Scientist: The target is a putative phage tail assembly chaperone from Escherichia coli, or possibly one domain of it: MTFIPTVKAYNDLQNDFMPDNKIAPLKNYLRRIVIKEHRDLLNQLLEKPGMPASLATAVNNEFVPEVEITVKK

The starting antibody Fv, with each chain numbered sequentially, is: VH: EVQLVESGGGLVQPGGSLRLSCAASGFTSSRSMTHWVRQAPGKGLEWVAGIYHPNGKTYYADSVKGRFTISADTSKNTAYLQMNSLRAEDTAVYYCARGEGLRAMVPIYWGQGTLVTVSS VL: DIQMTQSPSSLSASVGDRVTITCRASQDVLTFLAWYQQKPGKAPKLLISWASRLHSGVPSRFSGSGSGTDFTLTISSLQPEDFATYYCQQVWSTTSTFGQGTKVEIK

Predicted complex (target, then binder):
Amino acid sequence: MTFIPTVKAYNDLQNDFMPDNKIAPLKNYLRRIVIKEHRDLLNQLLEKPGMPASLATAVNNEFVPEVEITVKK
Amino acid sequence: EVQLVESGGGLVQPGGSLRLSCAASGFTSSRSMTHWVRQAPGKGLEWVAGIYHPNGKTYYADSVKGRFTISADTSKNTAYLQMNSLRAEDTAVYYCARGEGLRAMVPIYWGQGTLVTVSS
Amino acid sequence: DIQMTQSPSSLSASVGDRVTITCRASQDVLTFLAWYQQKPGKAPKLLISWASRLHSGVPSRFSGSGSGTDFTLTISSLQPEDFATYYCQQVWSTTSTFGQGTKVEIK
């Protein structure tokens, strides 16, 4: 399954993700970044418990770097 | 860089009250959550309370619900833990911590801790 | 509340050993699990978030795995500076909980 993450999609995820609402934003993120050819396969996988969290974890581990940024004055 | 400094710890009698402060600087995102985590001497970590800054929602461990209140003052970049009806078992080092973004629920940045002793 | 149980409670190992610590949740926490290291007299330090995401600056000998209820922290080759107590934390529920801790001692 192929994903093409974008800065916009990742920012939308960050804006929607809440302590008491995590799964729907993750599903929406994955749907925004999957290639069109895999949309139906993704929708099938997202029906499985835990799959949205597992897929988003795998994608973001690959495409989202850990960066520590210090801004002085 | 996020820096967190706790203050307000001390000695208090059972049934008493104490207010802890967590001064923060260097916030990198408004989508953040402040946590209080305590550690009794020689014991493990216990999550106590959290406040999600964008909407002000608060969350509490069962052990402190009804007795402790977490709050924040955004103009001062400071969070507070009001502790009422204190018991001996509340004796601990109290850490404030902060999570941001998709890891708002994860204490990433930690203060040095402030000691609260509840004793006669 | 979701109960988090770590195994073992303590262990002793030699430098170079592979060390495995497990964490079990009383309910499904998906991948919303973090691991911390705490040295005596210090605040805890985040090692891993989202079950398997290594935090910036953490040595690559640390790794996390698992999802659902069973999670593992692995230190592939134990170093002298890894003497510490390790905690897991579920961050799925809005009322987060820690495991009881695992003390790692270097022989």

Nothing here comes from an assay; every structure and every effect on binding is a model's prediction.

The first trial pairs light W50F with light T94K. Light Trp50 rests against the target's Phe17, Leu26 and Thr57, and light Thr94 against its Pro19 and Asp20. Before I order this variant, do the edits hurt binding?

Colleague: Yes, predicted binding suffers badly, and the starting design stays. The model cannot place the variant on the target with confidence. The smaller ring may underfill a hydrophobic patch, or lysine may crowd the target's loop, but the two effects cannot be separated.

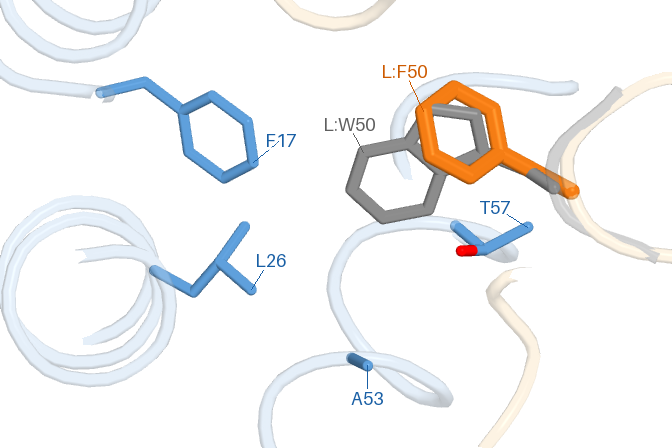
Light W50F near the target's Phe17, Leu26, Ala53 and Thr57, with the old side chain gray, the new one orange and target residues blue. In every panel, a dashed line is a polar contact in that particular model; the description keeps to bonds found in a majority of the models.

Scientist: Next come light T31L and light R53K. Light Thr31 hydrogen-bonds to the target's Thr57. Light Arg53 bonds to the backbone of its Asn60 and Val64, lies against Asn61 and forms a salt bridge with Glu66. Is affinity likely to rise or fall?

Colleague: It is predicted to fall, so neither edit is kept. Leucine trades the hydrogen bond for contact with the target's Ala53 and Ser54, while lysine only grazes Asn60 and Asn61. Heavy Arg103 also loses its bridge to Glu66. Lysine probably cannot reproduce arginine's spread of hydrogen bonds, though either edit could be responsible.

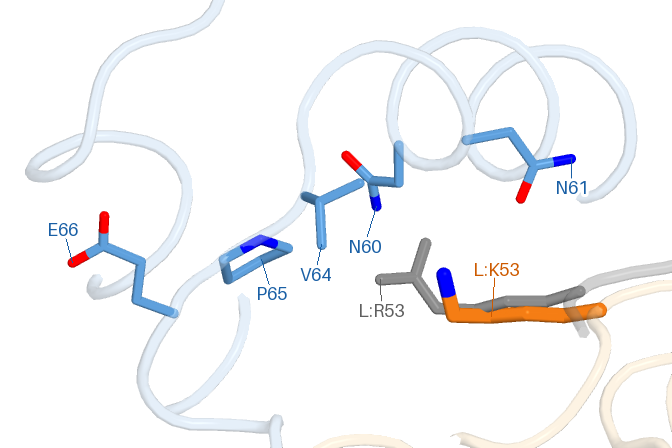
Light R53K near the target's Asn60, Asn61, Val64 and Glu66.

Scientist: Heavy Lys57 forms a salt bridge with the target's Asp20. What does heavy K57I do to engagement?

Colleague: Probably very little, and the best design so far keeps its lysine. Isoleucine makes no lasting contact with the target, so the bridge seems dispensable, perhaps because water competes for both charges.

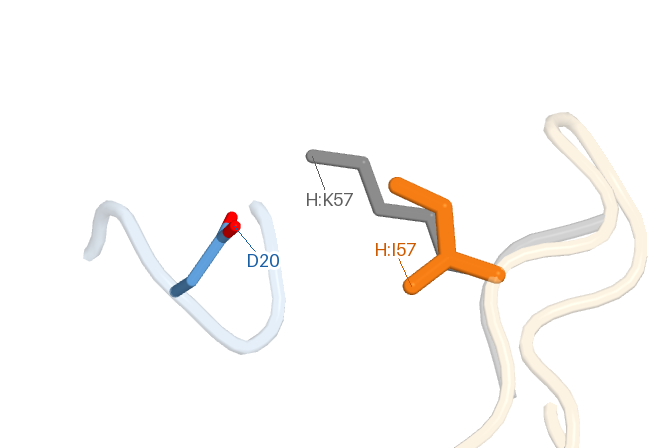
Heavy K57I near the target's Asp20.

Scientist: Light Phe32 sits against the target's Phe17, Lys22 and Ala53. Would light F32I cost any binding?

Colleague: Yes, a great deal in the prediction, and it is dropped. No reliable bound arrangement emerges. Isoleucine is hydrophobic too, but its short, branched shape probably cannot span those residues as the flat ring does.

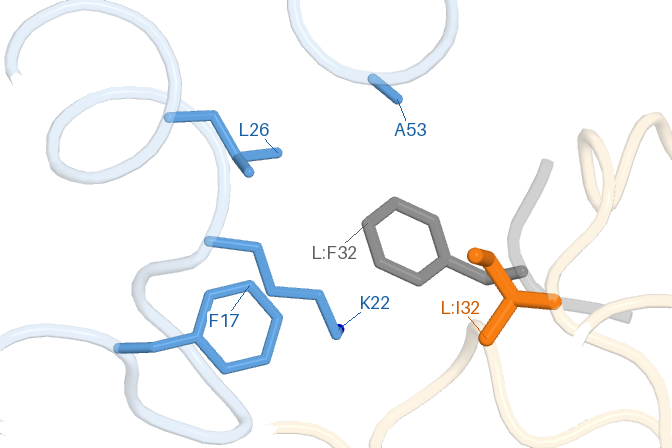
Light F32I near the target's Phe17, Lys22, Leu26 and Ala53.

Scientist: Light Trp92 covers the target's Lys22 and Ile23, and its backbone hydrogen-bonds to Lys22. Does light W92L gain or lose affinity?

Colleague: It is expected to lose affinity, so tryptophan stays. The backbone bond survives, but the side-chain packing goes. Light Phe32 also loses the target's Phe17, and light Ser52 its bond to Asn61. The broad indole ring seems to help seat the light chain.

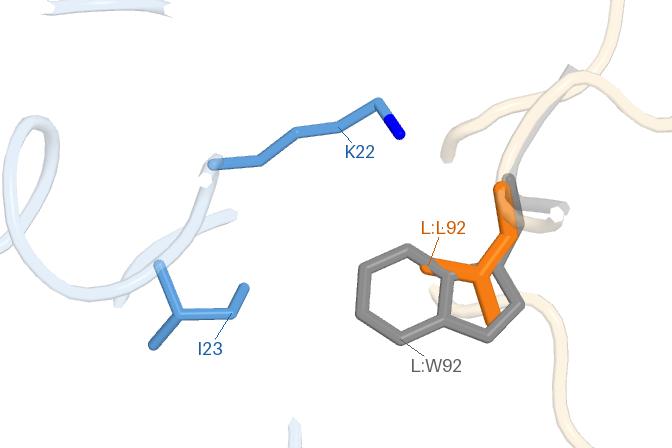
Light W92L near the target's Lys22 and Ile23.

Scientist: Heavy Arg31 lies along the target's Asn15 and hydrogen-bonds to the backbone of Gln14 and Asn15. What follows from heavy R31S?

Colleague: Probably no real change in engagement, and the edit is not carried forward. Serine just brushes Gln14. The arginine's bonds apparently add little, perhaps because fixing a long, flexible side chain costs about as much as they return.

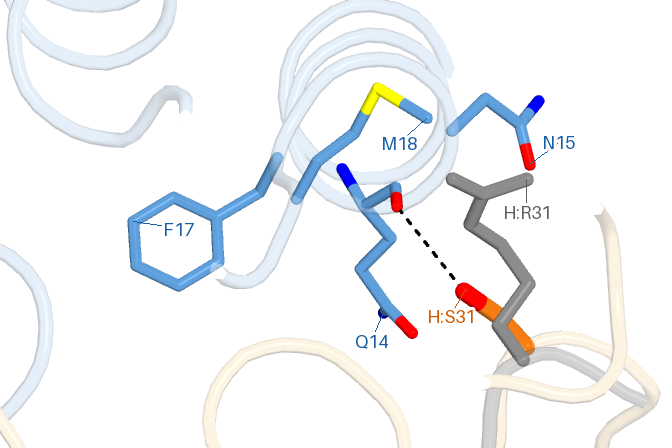
Heavy R31S near the target's Gln14, Asn15, Phe17 and Met18.

Scientist: Now heavy R31L changes that same arginine, alongside light S52W. Light Ser52 hydrogen-bonds to the target's Asn61. Does the pair harm binding?

Colleague: Yes, modelled binding suffers severely, and both are discarded. The complex becomes too uncertain to read contacts from. Since serine is tolerated at heavy position 31, I suspect the bulky tryptophan, but leucine against a polar backbone could also contribute.

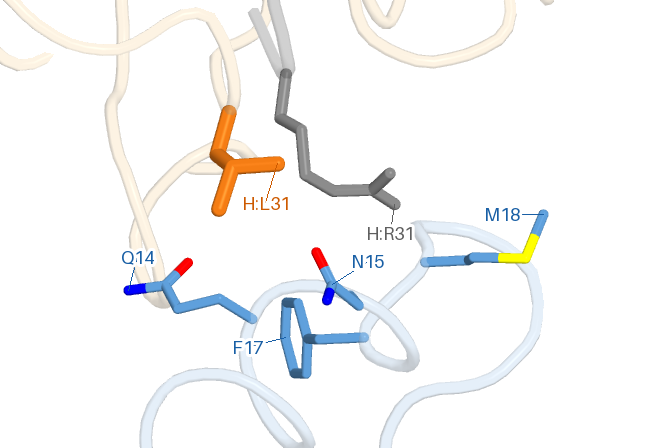
Heavy R31L near the target's Gln14, Asn15, Phe17 and Met18.

Scientist: Heavy Tyr52 leans on the target's Met18 and Pro19. How do you assess affinity with heavy Y52G?

Colleague: A large loss is predicted, so the edit goes no further. The model finds no convincing way to dock the variant. Aromatic rings pair well with proline and methionine, and glycine probably leaves that target loop unsupported while loosening the antibody's own.

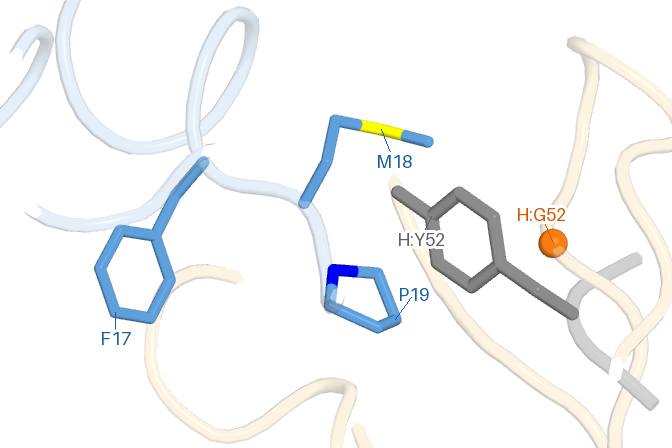
Heavy Y52G near the target's Phe17, Met18 and Pro19.

Scientist: Heavy Gly101, in CDR-H3, makes only glancing contact with the target's Gln14 and Phe17. What is your prediction for heavy G101V?

Colleague: Probably much weaker engagement, so the starting design remains. Without a trustworthy complex, contacts cannot explain the result. Valine branches right beside the backbone, which might distort this loop.

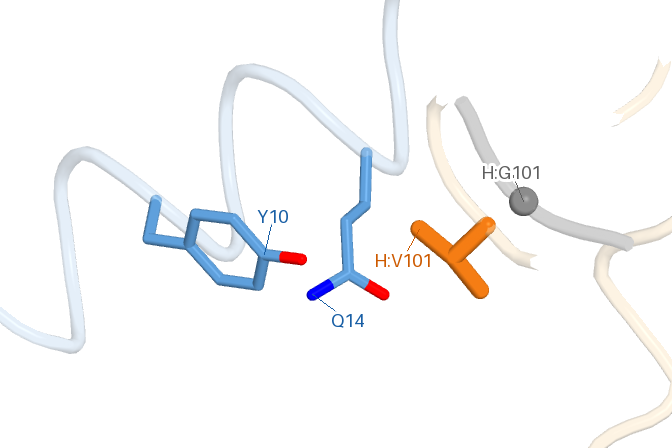
Heavy G101V near the target's Tyr10 and Gln14.

Scientist: Back to light Trp92, with its backbone bond to the target's Lys22 and its ring over Lys22 and Ile23. Before light W92P goes on the order sheet, does it hurt?

Colleague: Yes, predicted binding is weaker, and it is set aside. Its placement on the target is uncertain. Like leucine, proline gives up the broad ring, and it may also bend the backbone that makes the hydrogen bond.

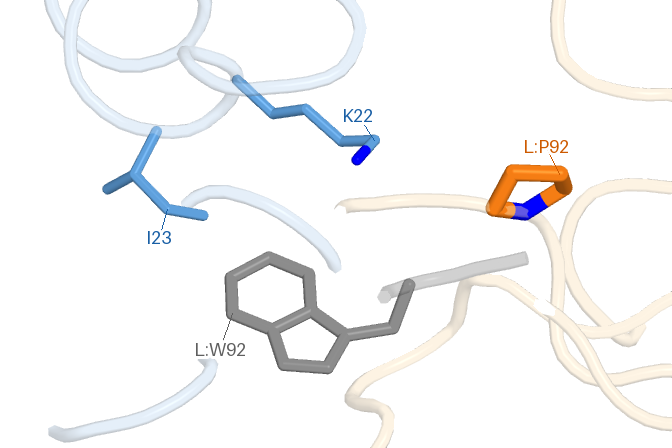
Light W92P, laid onto the earlier design's pose, near the target's Lys22 and Ile23.

Scientist: Heavy Y52F revisits the tyrosine against the target's Met18 and Pro19. Is affinity likely to go up or down?

Colleague: Up, according to the prediction, making this the best design so far. Phenylalanine keeps both contacts, while light Arg53 slips off the target's Asn61. The contacts don't explain the gain. The ring is probably what this position needs, and the hydroxyl may be costly to take out of water.

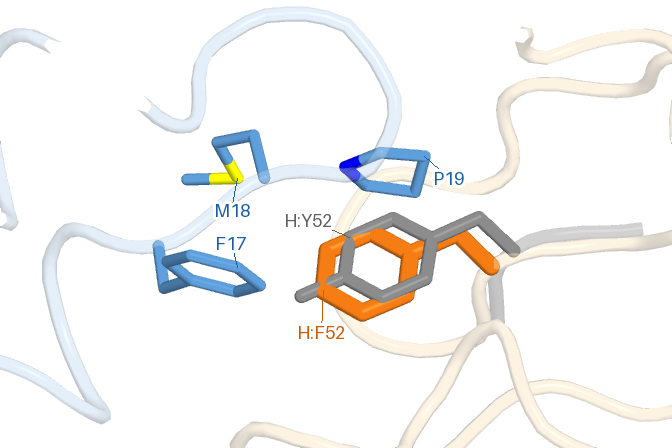
Heavy Y52F near the target's Phe17, Met18 and Pro19.

Scientist: With heavy Phe52 in place, the next edit is light F32W, at the ring touching the target's Phe17, Lys22 and Ala53. What happens to engagement?

Colleague: It is probably far weaker, and light Phe32 stays. Tryptophan reaches the same residues, but light Trp50 loses the target's Phe17 and Leu26, and light Leu30 shifts from Ala53 to Gly50. The larger ring seems to displace its neighbours. Taken with isoleucine, that suggests a space closely fitted to phenylalanine.

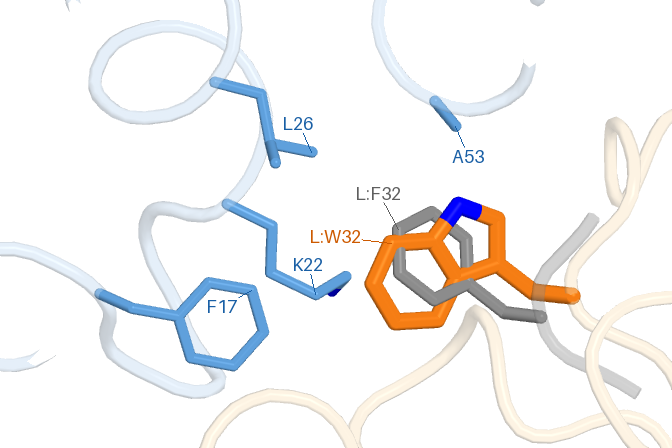
Light F32W near the target's Phe17, Lys22, Leu26 and Ala53.

Scientist: Heavy Leu102 nestles among the target's Tyr10, Leu13, Gln14 and Phe17. Would heavy L102W set binding back?

Colleague: Yes, binding is expected to suffer, so leucine is retained. Tryptophan actually adds hydrogen bonds to Tyr10 and, through its backbone, to Gln14, and it reaches the target's Asn60. Those additions don't explain a loss. Perhaps the bulky ring fits this hollow only with strain.

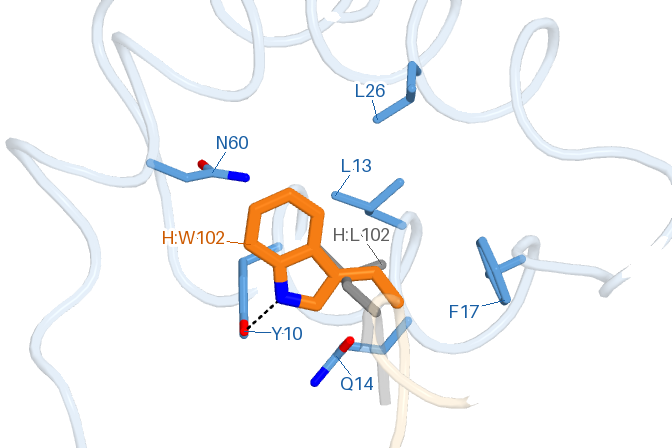
Heavy L102W near the target's Tyr10, Leu13, Gln14, Phe17 and Asn60.

Scientist: Light Leu30 touches the target's Ala53. Is light L30D likely to gain or lose affinity?

Colleague: It is predicted to lose affinity and is not kept. Aspartate only skims the target's Ile23, Gly50 and Ala53, and light Trp50 loses contact with Thr57. This nonpolar surface offers a carboxylate no partner, so the charge is probably better off in water.

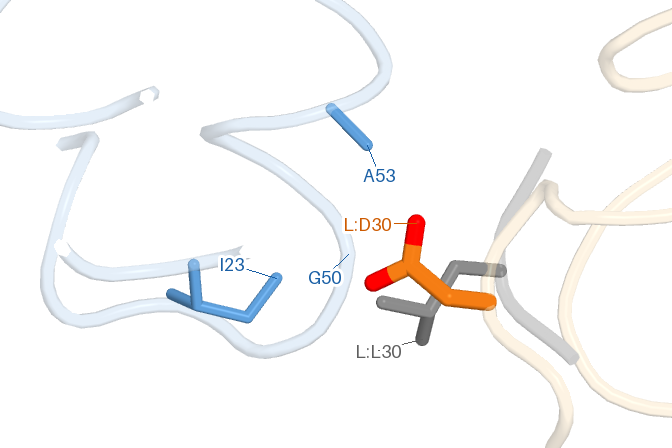
Light L30D near the target's Ile23, Gly50 and Ala53.

Scientist: Light Arg53 still bonds to the backbone of the target's Asn60 and Val64 and pairs with Glu66. What would light R53L do?

Colleague: Probably weaken engagement, so arginine stays. Leucine settles against the target's Thr57 and Asn61, with neither the hydrogen bonds nor the salt bridge, and light Phe32 loses the target's Phe17. This fits the earlier lysine variant: the site seems to favor arginine's reach and multiple donors.

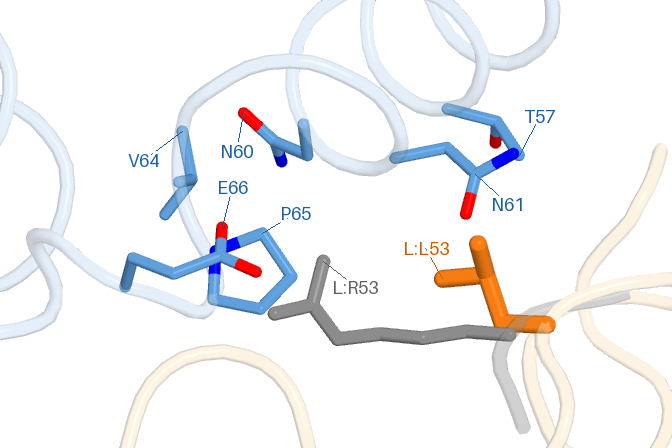
Light R53L near the target's Thr57, Asn60, Asn61, Val64 and Glu66.

Scientist: The next trial combines heavy T34S and heavy G101Y. Heavy Thr34 has no lasting target contact, and heavy Gly101 only skirts the target's Gln14 and Phe17. Before I order it, does binding suffer?

Colleague: No, the pair is predicted to help, and both edits join the best design so far. Heavy Ser34 makes no steady target contact either, while heavy Tyr101 lies against Gln14. Valine's problem may therefore be branching rather than size. Still, serine could be helping by adjusting the loops, so neither edit gets sole credit.

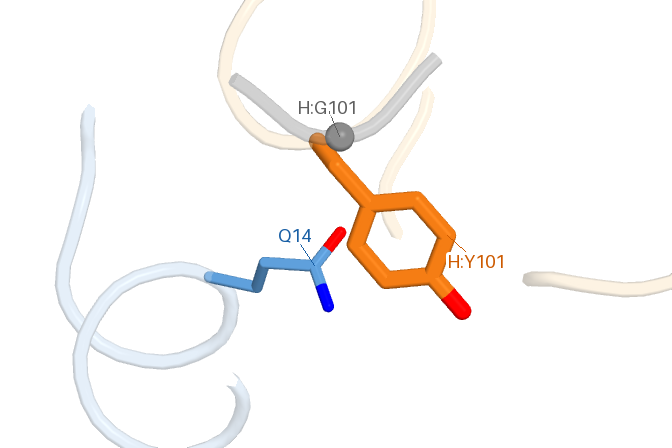
Heavy G101Y near the target's Gln14.

Scientist: On that background, light L30F replaces the leucine touching the target's Ala53. Does affinity rise or fall?

Colleague: It is expected to rise, and the edit is kept. The ring lies over the target's Pro49 and Gly50, and light Arg53 regains its salt bridge with Glu66. Proline and glycine offer a flat, uncharged surface, which plausibly suits an aromatic ring much more than aspartate.

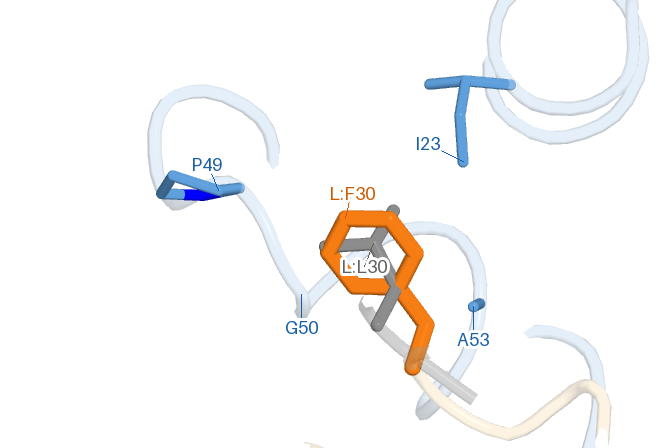
Light L30F near the target's Ile23, Pro49, Gly50 and Ala53.

Scientist: Which design is best overall?

Colleague: That one, carrying heavy T34S, Y52F and G101Y with light L30F. It is predicted to bind far better than the start, with a confidently modelled interface. Its sequence is: VH: EVQLVESGGGLVQPGGSLRLSCAASGFTSSRSMSHWVRQAPGKGLEWVAGIFHPNGKTYYADSVKGRFTISADTSKNTAYLQMNSLRAEDTAVYYCARGEYLRAMVPIYWGQGTLVTVSS VL: DIQMTQSPSSLSASVGDRVTITCRASQDVFTFLAWYQQKPGKAPKLLISWASRLHSGVPSRFSGSGSGTDFTLTISSLQPEDFATYYCQQVWSTTSTFGQGTKVEIK

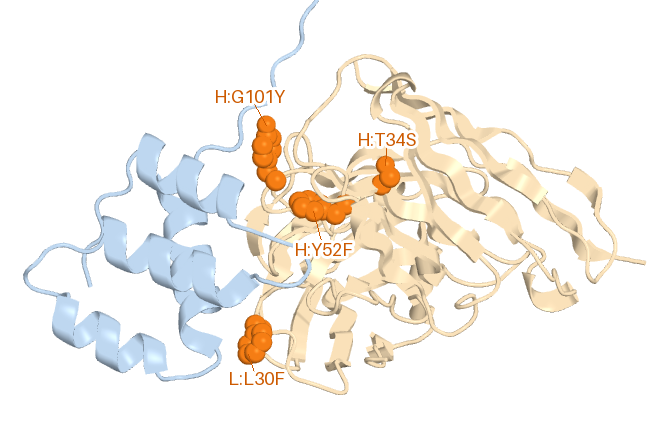
The final complex, with the target pale blue, the antibody pale orange and the side chains that differ from the start as orange spheres.

Scientist: So what does this target want from a binder?

Colleague: The predictions favor closely fitted hydrophobic side chains around the target's Phe17: leucine at heavy 102, phenylalanine at light 32 and probably tryptophan at light 50. They favor phenylalanine at heavy 52 against Met18 and Pro19, phenylalanine at light 30 over Pro49 and Gly50, and tryptophan at light 92 over Lys22 and Ile23. Heavy Tyr101 against Gln14 looks useful, at least alongside heavy Ser34.

Among polar contacts, they favor arginine at light 53, facing the target's Glu66 and nearby backbone, whereas heavy Arg31 and Lys57 appear less important. They argue against stripping away the key rings, enlarging heavy 102 or light 32 to tryptophan, and placing valine at heavy 101 or a negative charge at light 30.